# Substitutions in a minibinder against a tail terminator

This site on the tail terminator mixes exposed hydrophobic side chains with lysines, arginines and other polar groups, spread over strands and loops. A binder has to cover the greasy patches while leaving the charged and polar groups with partners, or with access to water. The design examined here is a helical minibinder of 78 residues.

Target sequence: MTLVPPVGPLVAARAYLLDELAARSNPLPVGASPPEGEPGSYALLSRPGSNKDVFLGHYLIRVRVFDSDVVRLERNADLLHGLLCGANHRKVHTPEGDVWITGATHHYGPADLDDPDVPLFGMQAAVFWTIGLKPNRRS

Starting binder sequence: HESAEDRLYRIWKMFLKLVAPAVIAKMKAQGDPDLGSFKAAAKLPDEDDRDFSILHGVNRVLSQDERQAIYEKAKALV

Predicted complex (target, then binder):
């Protein structure tokens, strides 16, 4: 299959979460790598699994949240998990283009995460996203 | 000759044409409460909104085997 998503799933997830957090005045940084400056609170996105099916891409979206404050950590982990589950039937606008989220279902967590390389408390969750793989028009 | 990308786009449009009635039939058979809104969305004037709505229905109600079968039919018709 020669289909590729017009915008990467993590780019879409980051754009969606940052928009929803901004609407809630939540300054949590979200990205694929830790922010500079040793922040006491942030979230990391990753995509440990994927599968493609006729004009649909199926992606596991994993979020890891880190915080020095365990109450804020749990609140943000629950929020991000809920937001990712709520993306079903949404068109996500990104600087790279629009992404069609055709499905979003719970997979795992939020649950405690112990990462010995991160000196913060951690939690993780995962959600399956299905993304429409619309072919480019070339004619 | 037509490029592979142009052919894939024609298959895509044929797929949506064939699959919309299949989604409707499946929703009817299952008593799906979204049948009415799906029918309305499948007739939206904006091509992207219409195509997006059809693809949502495909993901939610059709099995992978059903989608594959309709895809093969679309390929044969273009």
């Amino acid at each position: 299959m020669t289909l590729v998503p017009p915008v990467g799933p993590l780019v879409a997830a980051r754009a969606y979460l940052l928009d929803e957090l901004a609407a809630r005045s939540n300054p949590l940084p979200v990205g694929a790598s830790p922010p500079e400056g040793e922040p006491g609170s942030y979230a990391l996105l990753s995509r440990p699994g994927s599968n493609k099916d006729v004009f649909l891409g199926h992606y596991l979206i994993r979020v890891r949240v880190f915080d020095s404050d365990v109450v804020r950590l749990e609140r943000n982990a629950d929020l991000l998990h809920g937001l990712l589950c709520g993306a079903n039937h949404r068109k996500v606008h990104t600087p790279e283009g629009d992404v069609w989220i055709t499905g979003a279902t719970h997979h795992y967590g939020p649950a405690d995460l112990d990462d010995p390389d991160v000196p913060l408390f951690g939690m993780q969750a995962a959600v399956f996203w299905t993304i429409g793989l619309k072919p480019n028009r070339r004619s | 000759h037509e490029s592979a990308e142009d052919r894939l786009y024609r298959i895509w449009k044929m797929f949506l044409k064939l699959v919309a009635p299949a989604v409707i039939a499946k929703m009817k058979a299952q008593g799906d409460p979204d049948l009415g809104s799906f029918k309305a969305a499948a007739k939206l004037p904006d091509e992207d909104d219409r195509d997006f709505s059809i693809l949502h229905g495909v993901n939610r109600v059709l099995s992978q085997d059903e989608r594959q079968a309709i895809y093969e039919k679309a390929k044969a018709l273009v």

All structures and binding outcomes here are computer predictions, and none has been measured.

In the starting model, the binder's first helix lays Leu8, Trp12 and Phe15 over a patch that includes target Val54, Phe55 and Pro135, while its Glu5 and Asp6 lie against target Arg138. The third helix crosses the strands bearing target His89, Lys91, Trp100 and Thr102. From the fourth helix, Arg67 pairs with target Asp53, and Tyr71 rests on target Val54 and Phe55. Each trial modifies the best design so far and is compared with it.

## Trial 1: Val19 to Gly

For the Val19 to Gly variant, the predicted result is a gain in binding over the starting design. Position 19, in the binder's first helix, makes no steady contact with the target as either residue. Glycine usually costs a helix some stability, and the contacts do not explain the gain. Gly19 is carried forward.

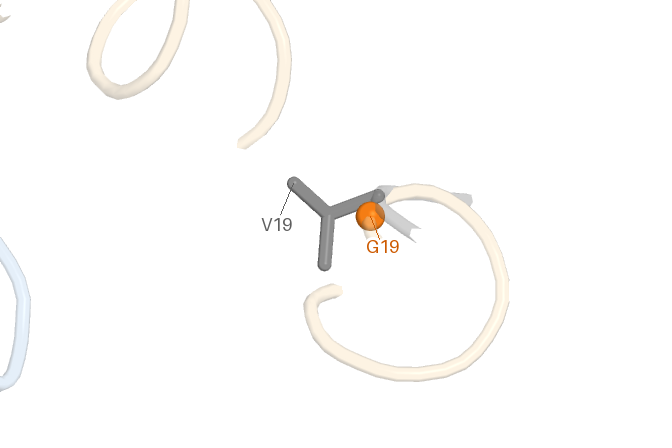
Binder Val19 to Gly, with the old side chain gray and the new residue orange; target residues, blue in these close-ups, are too distant to appear here. The close-ups each come from a single predicted structure, whose polar contacts are dashed; the text goes by what most predictions agree on, which may be fewer bonds.

## Trial 2: His56 to Gln

The His56 to Gln variant is predicted to bind worse and is dropped. In the third helix, glutamine keeps histidine's hydrogen bond to target Asn88 and its contacts with target His89 and Thr102. Elsewhere, however, binder Asp49 and Phe52 lose their contacts with target Lys91, as does binder Asp6 with target Arg138. The rigid ring may position the helix better than a flexible amide does.

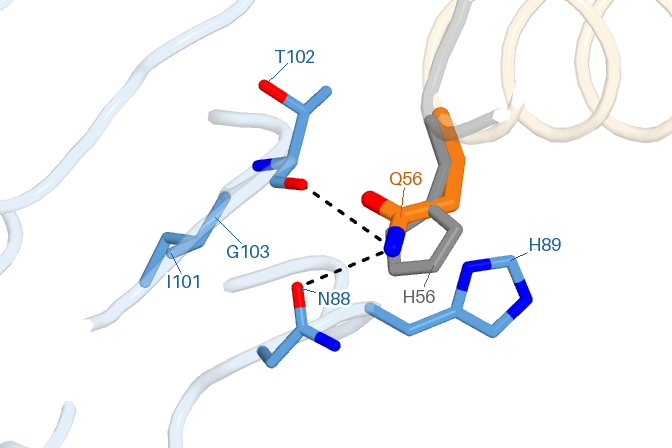
Binder His56 to Gln beside target Asn88, His89 and Thr102.

## Trial 3: Asp6 to Asn

In the Asp6 to Asn variant, predicted recognition of the target is far poorer. Asp6 lies against target Arg138, and with asparagine the binder can no longer be placed reliably. The two side chains are nearly the same size, so the likely loss is the negative charge beside an arginine-rich loop. Asp6 stays.

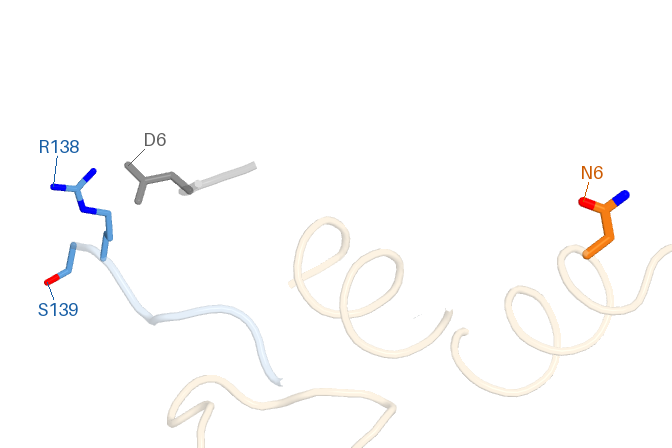
Binder Asp6 to Asn, overlaid on the earlier pose, near target Arg138 and Ser139.

## Trial 4: Asp48 to Thr

The computed verdict on Asp48 to Thr is strongly detrimental. Binder Asp48 rests against target Trp100 and forms a salt bridge with target Lys134, whereas the variant yields no dependable complex. Threonine cannot supply that charge, and its branched side chain is a modest helix former, so either property could contribute. Asp48 stays.

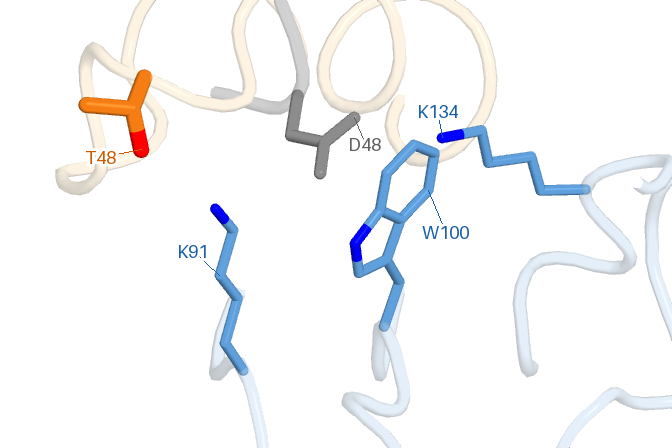
Binder Asp48 to Thr, overlaid on the earlier pose, with target Lys91, Trp100 and Lys134.

## Trial 5: Trp12 to Phe and His56 to Tyr

Together, Trp12 to Phe and His56 to Tyr leave the binder's predicted hold much looser. Trp12 spans target Phe55, Trp100, Lys134 and Pro135, and His56 hydrogen-bonds to target Asn88. One ring shrinks while the other grows, and no reliable binding mode emerges. This trial cannot divide the blame, and both substitutions are discarded.

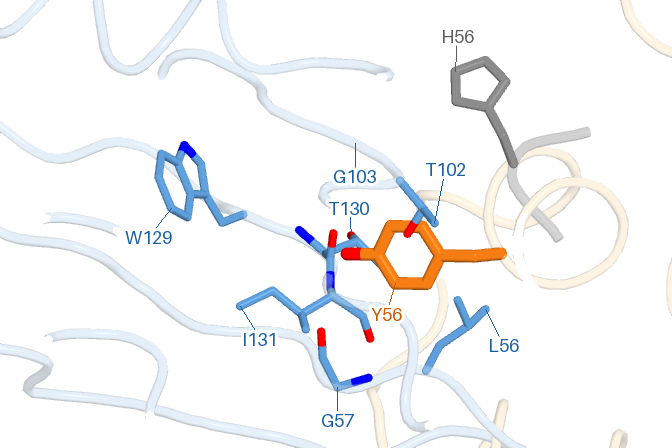
Binder His56 to Tyr, overlaid on the earlier pose, near target Leu56, Thr102, Gly103 and Thr130.

## Trial 6: Trp12 to Phe and Asp49 to Pro

Predicted affinity following Trp12 to Phe and Asp49 to Pro turns out far lower, again without a trustworthy complex. Besides shrinking the ring at position 12, the pair removes the salt bridge from binder Asp49 to target Lys91. Proline also lacks the backbone hydrogen used in helical hydrogen bonds. The Trp12 substitution shared with the previous trial is suspect, but is not isolated here. Neither change is kept.

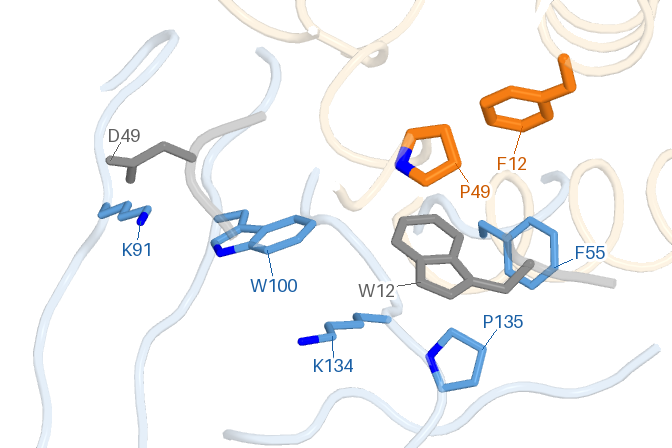
Binder Trp12 to Phe and Asp49 to Pro, overlaid on the earlier pose, with target Phe55, Lys91, Trp100, Lys134 and Pro135.

## Trial 7: Glu5 to Ala

For Glu5 to Ala, the predicted binding is about level with the best design so far. Glu5 only grazes target Asn136 in that design, and alanine grazes target Asn136 and Arg138. Binder Asp6 loses its contact with Arg138 but keeps its charge. The glutamate seems to contribute little here, though with no gain from removing it, Glu5 stays.

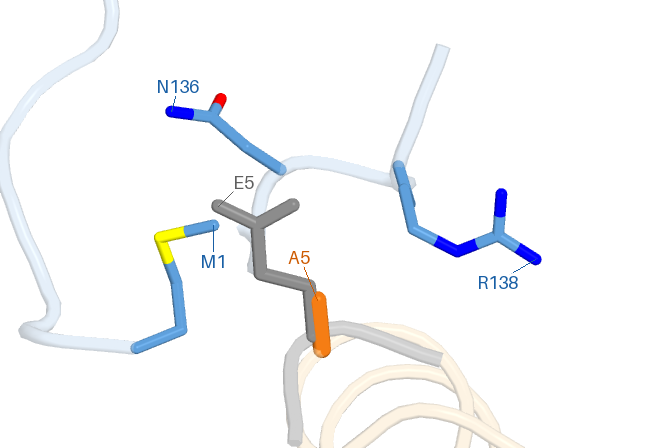
Binder Glu5 to Ala near target Met1, Asn136 and Arg138.

## Trial 8: Asp49 to Gly

The Asp49 to Gly variant is expected to bind far worse and is dropped. The salt bridge to target Lys91 is no longer possible, and the binder finds no convincing placement. Glycine both removes the side chain and makes the third helix more flexible, so the result does not establish that this position needs an acid.

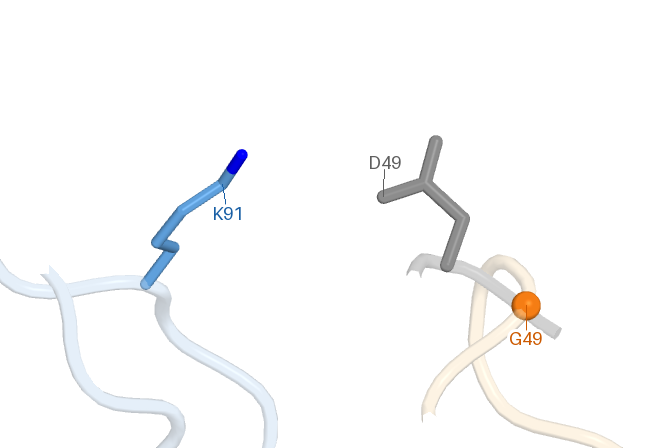
Binder Asp49 to Gly beside target Lys91.

## Trial 9: Phe52 to Gln

In the Phe52 to Gln variant, predicted recognition of the target is improved. The phenyl ring lay across target His89, Arg90, Lys91, Trp100, Ile101 and Thr102, whereas glutamine leans only on Trp100. Binder Asp48 trades its salt bridge with target Lys134 for a hydrogen bond to Trp100, and binder Trp12 loses contact with Trp100. Meanwhile, binder Ile11 reaches target Phe55 and binder Asn59 settles against target Thr102.

A flexible polar side chain may suit this partly polar surface better, letting the helices reseat. Broader contact is not necessarily better contact. Gln52 joins Gly19 in the best design so far.

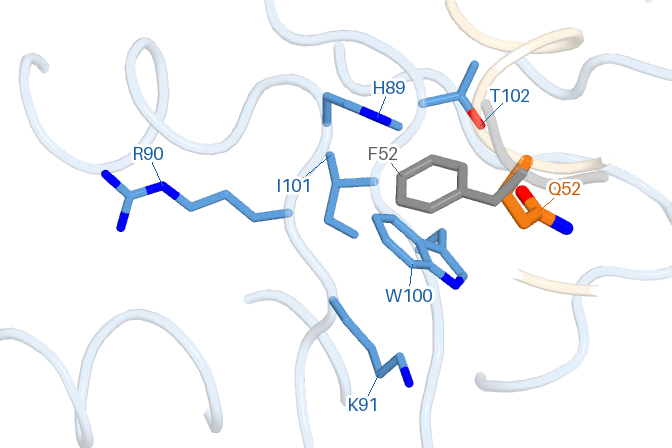
Binder Phe52 to Gln against target His89, Lys91, Trp100 and Thr102.

## Trial 10: Tyr71 to Val

Tyr71 to Val is computed to be strongly detrimental. From the fourth helix, tyrosine covers target Val54 and Phe55, but valine reaches only Val54. Binder Leu8 and Ile11 also lose contact with Phe55. New polar contacts, including hydrogen bonds to the backbone of target Gly132 and Leu133, do not compensate. Enclosing Phe55 appears to matter more, and Tyr71 stays.

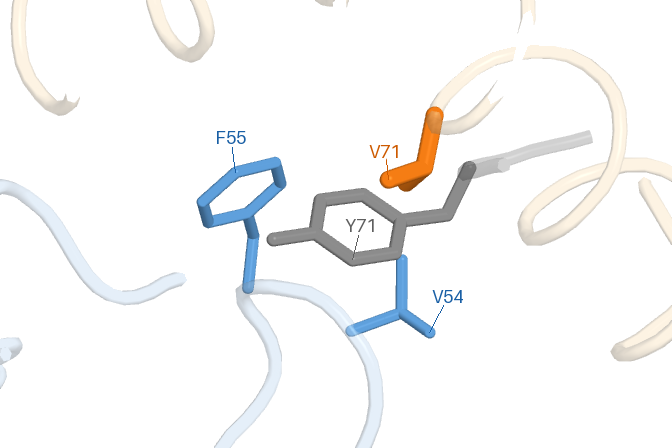
Binder Tyr71 to Val beside target Val54 and Phe55.

## Trial 11: Asp6 to Ala

Asp6 to Ala leaves the modelled hold on the target much looser. In the best design so far, Asp6 hydrogen-bonds to the backbone of target Arg138, while alanine makes no steady contact. Binder Ile11 also comes away from target Phe55. Taken with the asparagine result, this suggests that the carboxylate helps anchor the first helix. Asp6 is retained.

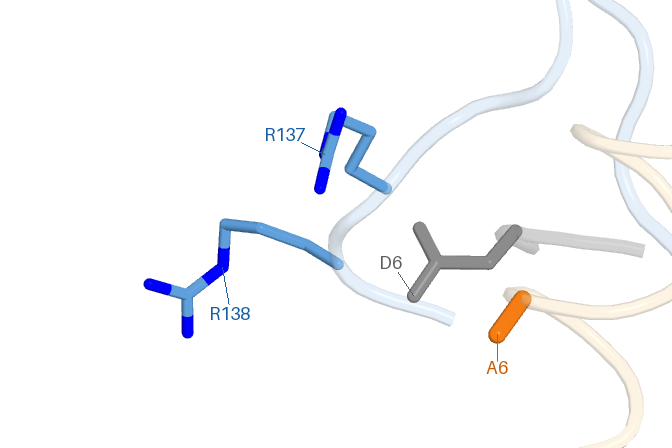
Binder Asp6 to Ala near target Arg137 and Arg138.

## Trial 12: Leu8 to Arg and Phe15 to Tyr

Predicted affinity after Leu8 to Arg and Phe15 to Tyr is far lower, and no reliable complex forms. Leu8 nestles among target Met1, Leu3, Phe55 and Pro135, while Phe15 covers target Val54 and Phe55. Burying a charge or a hydroxyl here would plausibly cost hydration without supplying a partner. Arginine is the more drastic change, but the effects are not separated, and both are discarded.

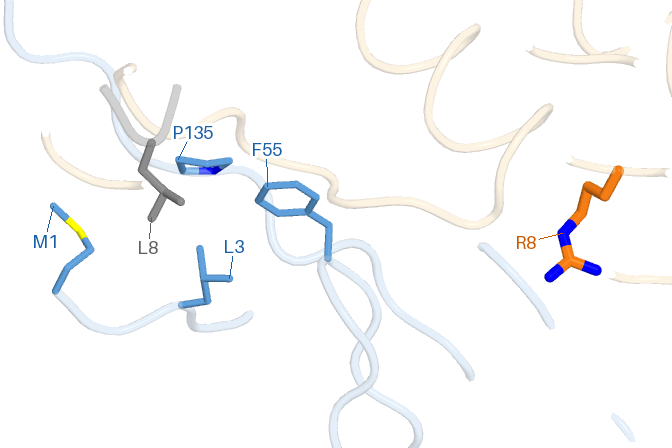
Binder Leu8 to Arg, overlaid on the earlier pose, among target Met1, Leu3, Phe55 and Pro135.

## Trial 13: Glu5 to Phe

For Glu5 to Phe, the predicted result is a large loss in binding. Glutamate only brushes target Asn136 and Arg138, whereas phenylalanine presses against target Pro135, Asn136 and Arg137. Binder Asp48 also swaps its hydrogen bond with target Trp100 for a salt bridge with Lys134. Since alanine was tolerated earlier, a bulky ring against this loop is a likelier cause than the missing charge. Glu5 stays.

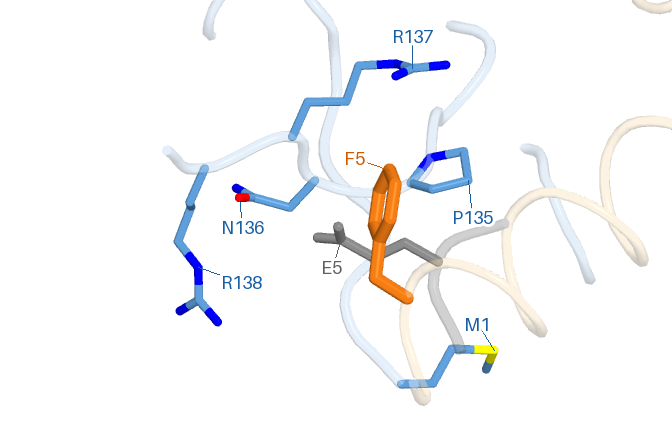
Binder Glu5 to Phe beside target Pro135, Asn136, Arg137 and Arg138.

## Trial 14: Trp12 to Phe

The Trp12 to Phe variant is predicted to bind far worse and is dropped. Tryptophan contacts target Phe55, Lys134 and Pro135, but phenylalanine makes no steady contact, and the binder shifts position. The larger indole ring seems necessary to bridge these residues. This could also account for the earlier paired losses, although it does not clear the accompanying substitutions.

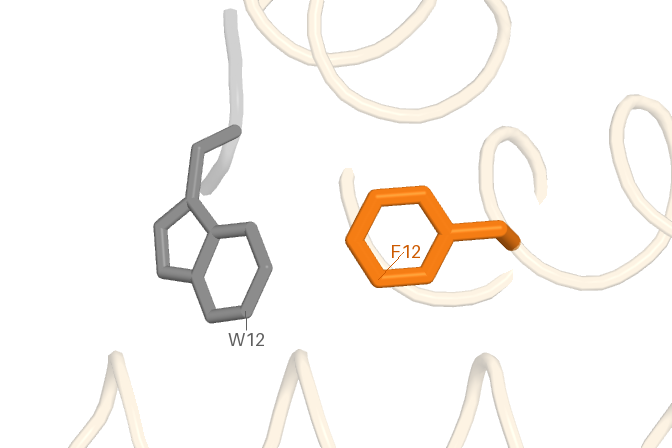
Binder Trp12 to Phe, with the old binder overlaid on the new pose and no target residue near enough to draw.

## Trial 15: Gln52 to Phe and Asn59 to Asp

With Gln52 to Phe and Asn59 to Asp, predicted recognition is poorer. Phe52 regains its broad footprint, and binder Asp48 returns to target Lys134, giving up its hydrogen bond to Trp100. Asp59 keeps asparagine's contacts with target Leu56, Thr102 and Thr130, and adds a hydrogen bond to Thr102. The loss fits the earlier preference for Gln52, but leaves the effect of Asp59 unresolved. Neither is kept.

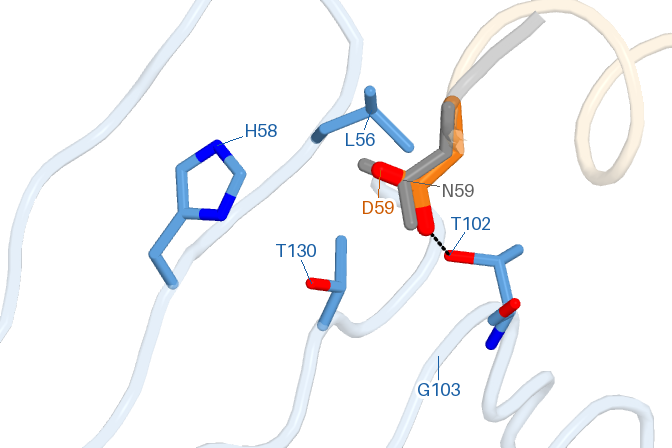
Binder Asn59 to Asp near target Leu56, Thr102 and Thr130.

## Trial 16: Asp49 to His and Ser53 to Ala

The computed verdict on Asp49 to His with Ser53 to Ala is beneficial. In the Gln52 background, Asp49 only skims target Lys91 and Trp100, so it has no salt bridge to lose. Histidine rests against Trp100, while binder position 53 stays in faint contact with target His89. Binder Asp48 now pairs with target Lys91, Gln52 hydrogen-bonds to target His89, and Tyr9 reaches target Lys134.

Ring contact from histidine and alanine's preference for helices could both help, so neither takes sole credit. Both are carried forward.

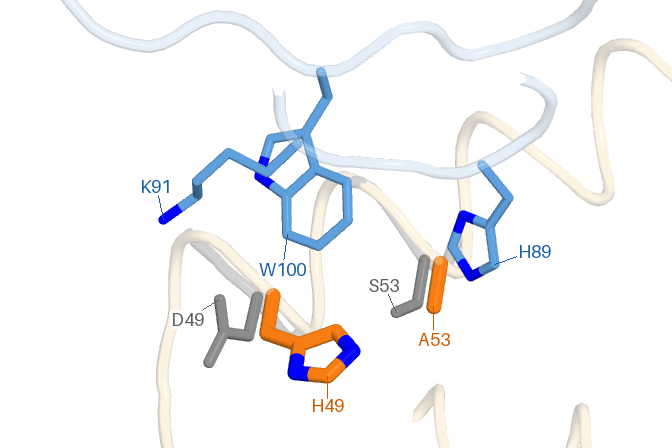
Binder Asp49 to His and Ser53 to Ala with target His89, Lys91 and Trp100.

## The resulting design

The best design overall combines Val19 to Gly, Asp49 to His, Phe52 to Gln and Ser53 to Ala. It is predicted to bind far better than the starting design, with a confidently modelled interface.

Final binder sequence: HESAEDRLYRIWKMFLKLGAPAVIAKMKAQGDPDLGSFKAAAKLPDEDHRDQAILHGVNRVLSQDERQAIYEKAKALV

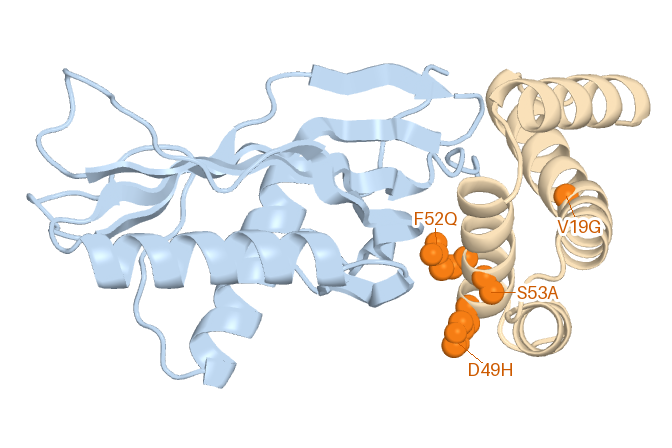
The final complex, with the target pale blue, the binder pale orange and the substituted side chains as orange spheres.

## What this target wants from a binder

The predictions favor hydrophobic cover around target Val54, Phe55 and Pro135, supplied by binder Leu8, Ile11, Trp12, Phe15 and Tyr71. Positions 12 and 71 have the clearest need for their large aromatic side chains. Beside target Arg138, aspartate is preferred at binder position 6, while position 5 accepts glutamate or alanine.

Across the strands, the predictions favor a more polar face: Asp48 for target Lys91 and Trp100, Gln52 for target His89 and Thr102, and His56 for target Asn88. His49 against target Trp100 is supported only together with Ala53. The salt bridge from binder Arg67 to target Asp53 is present in both the starting and final models, but is untested.

The predictions argue against shrinking the aromatics at 12 and 71, removing the acids at 6 and 48, and placing phenylalanine at 5 or 52. They also disfavor glycine at 49, glutamine at 56, and making positions 8 and 15 more polar together.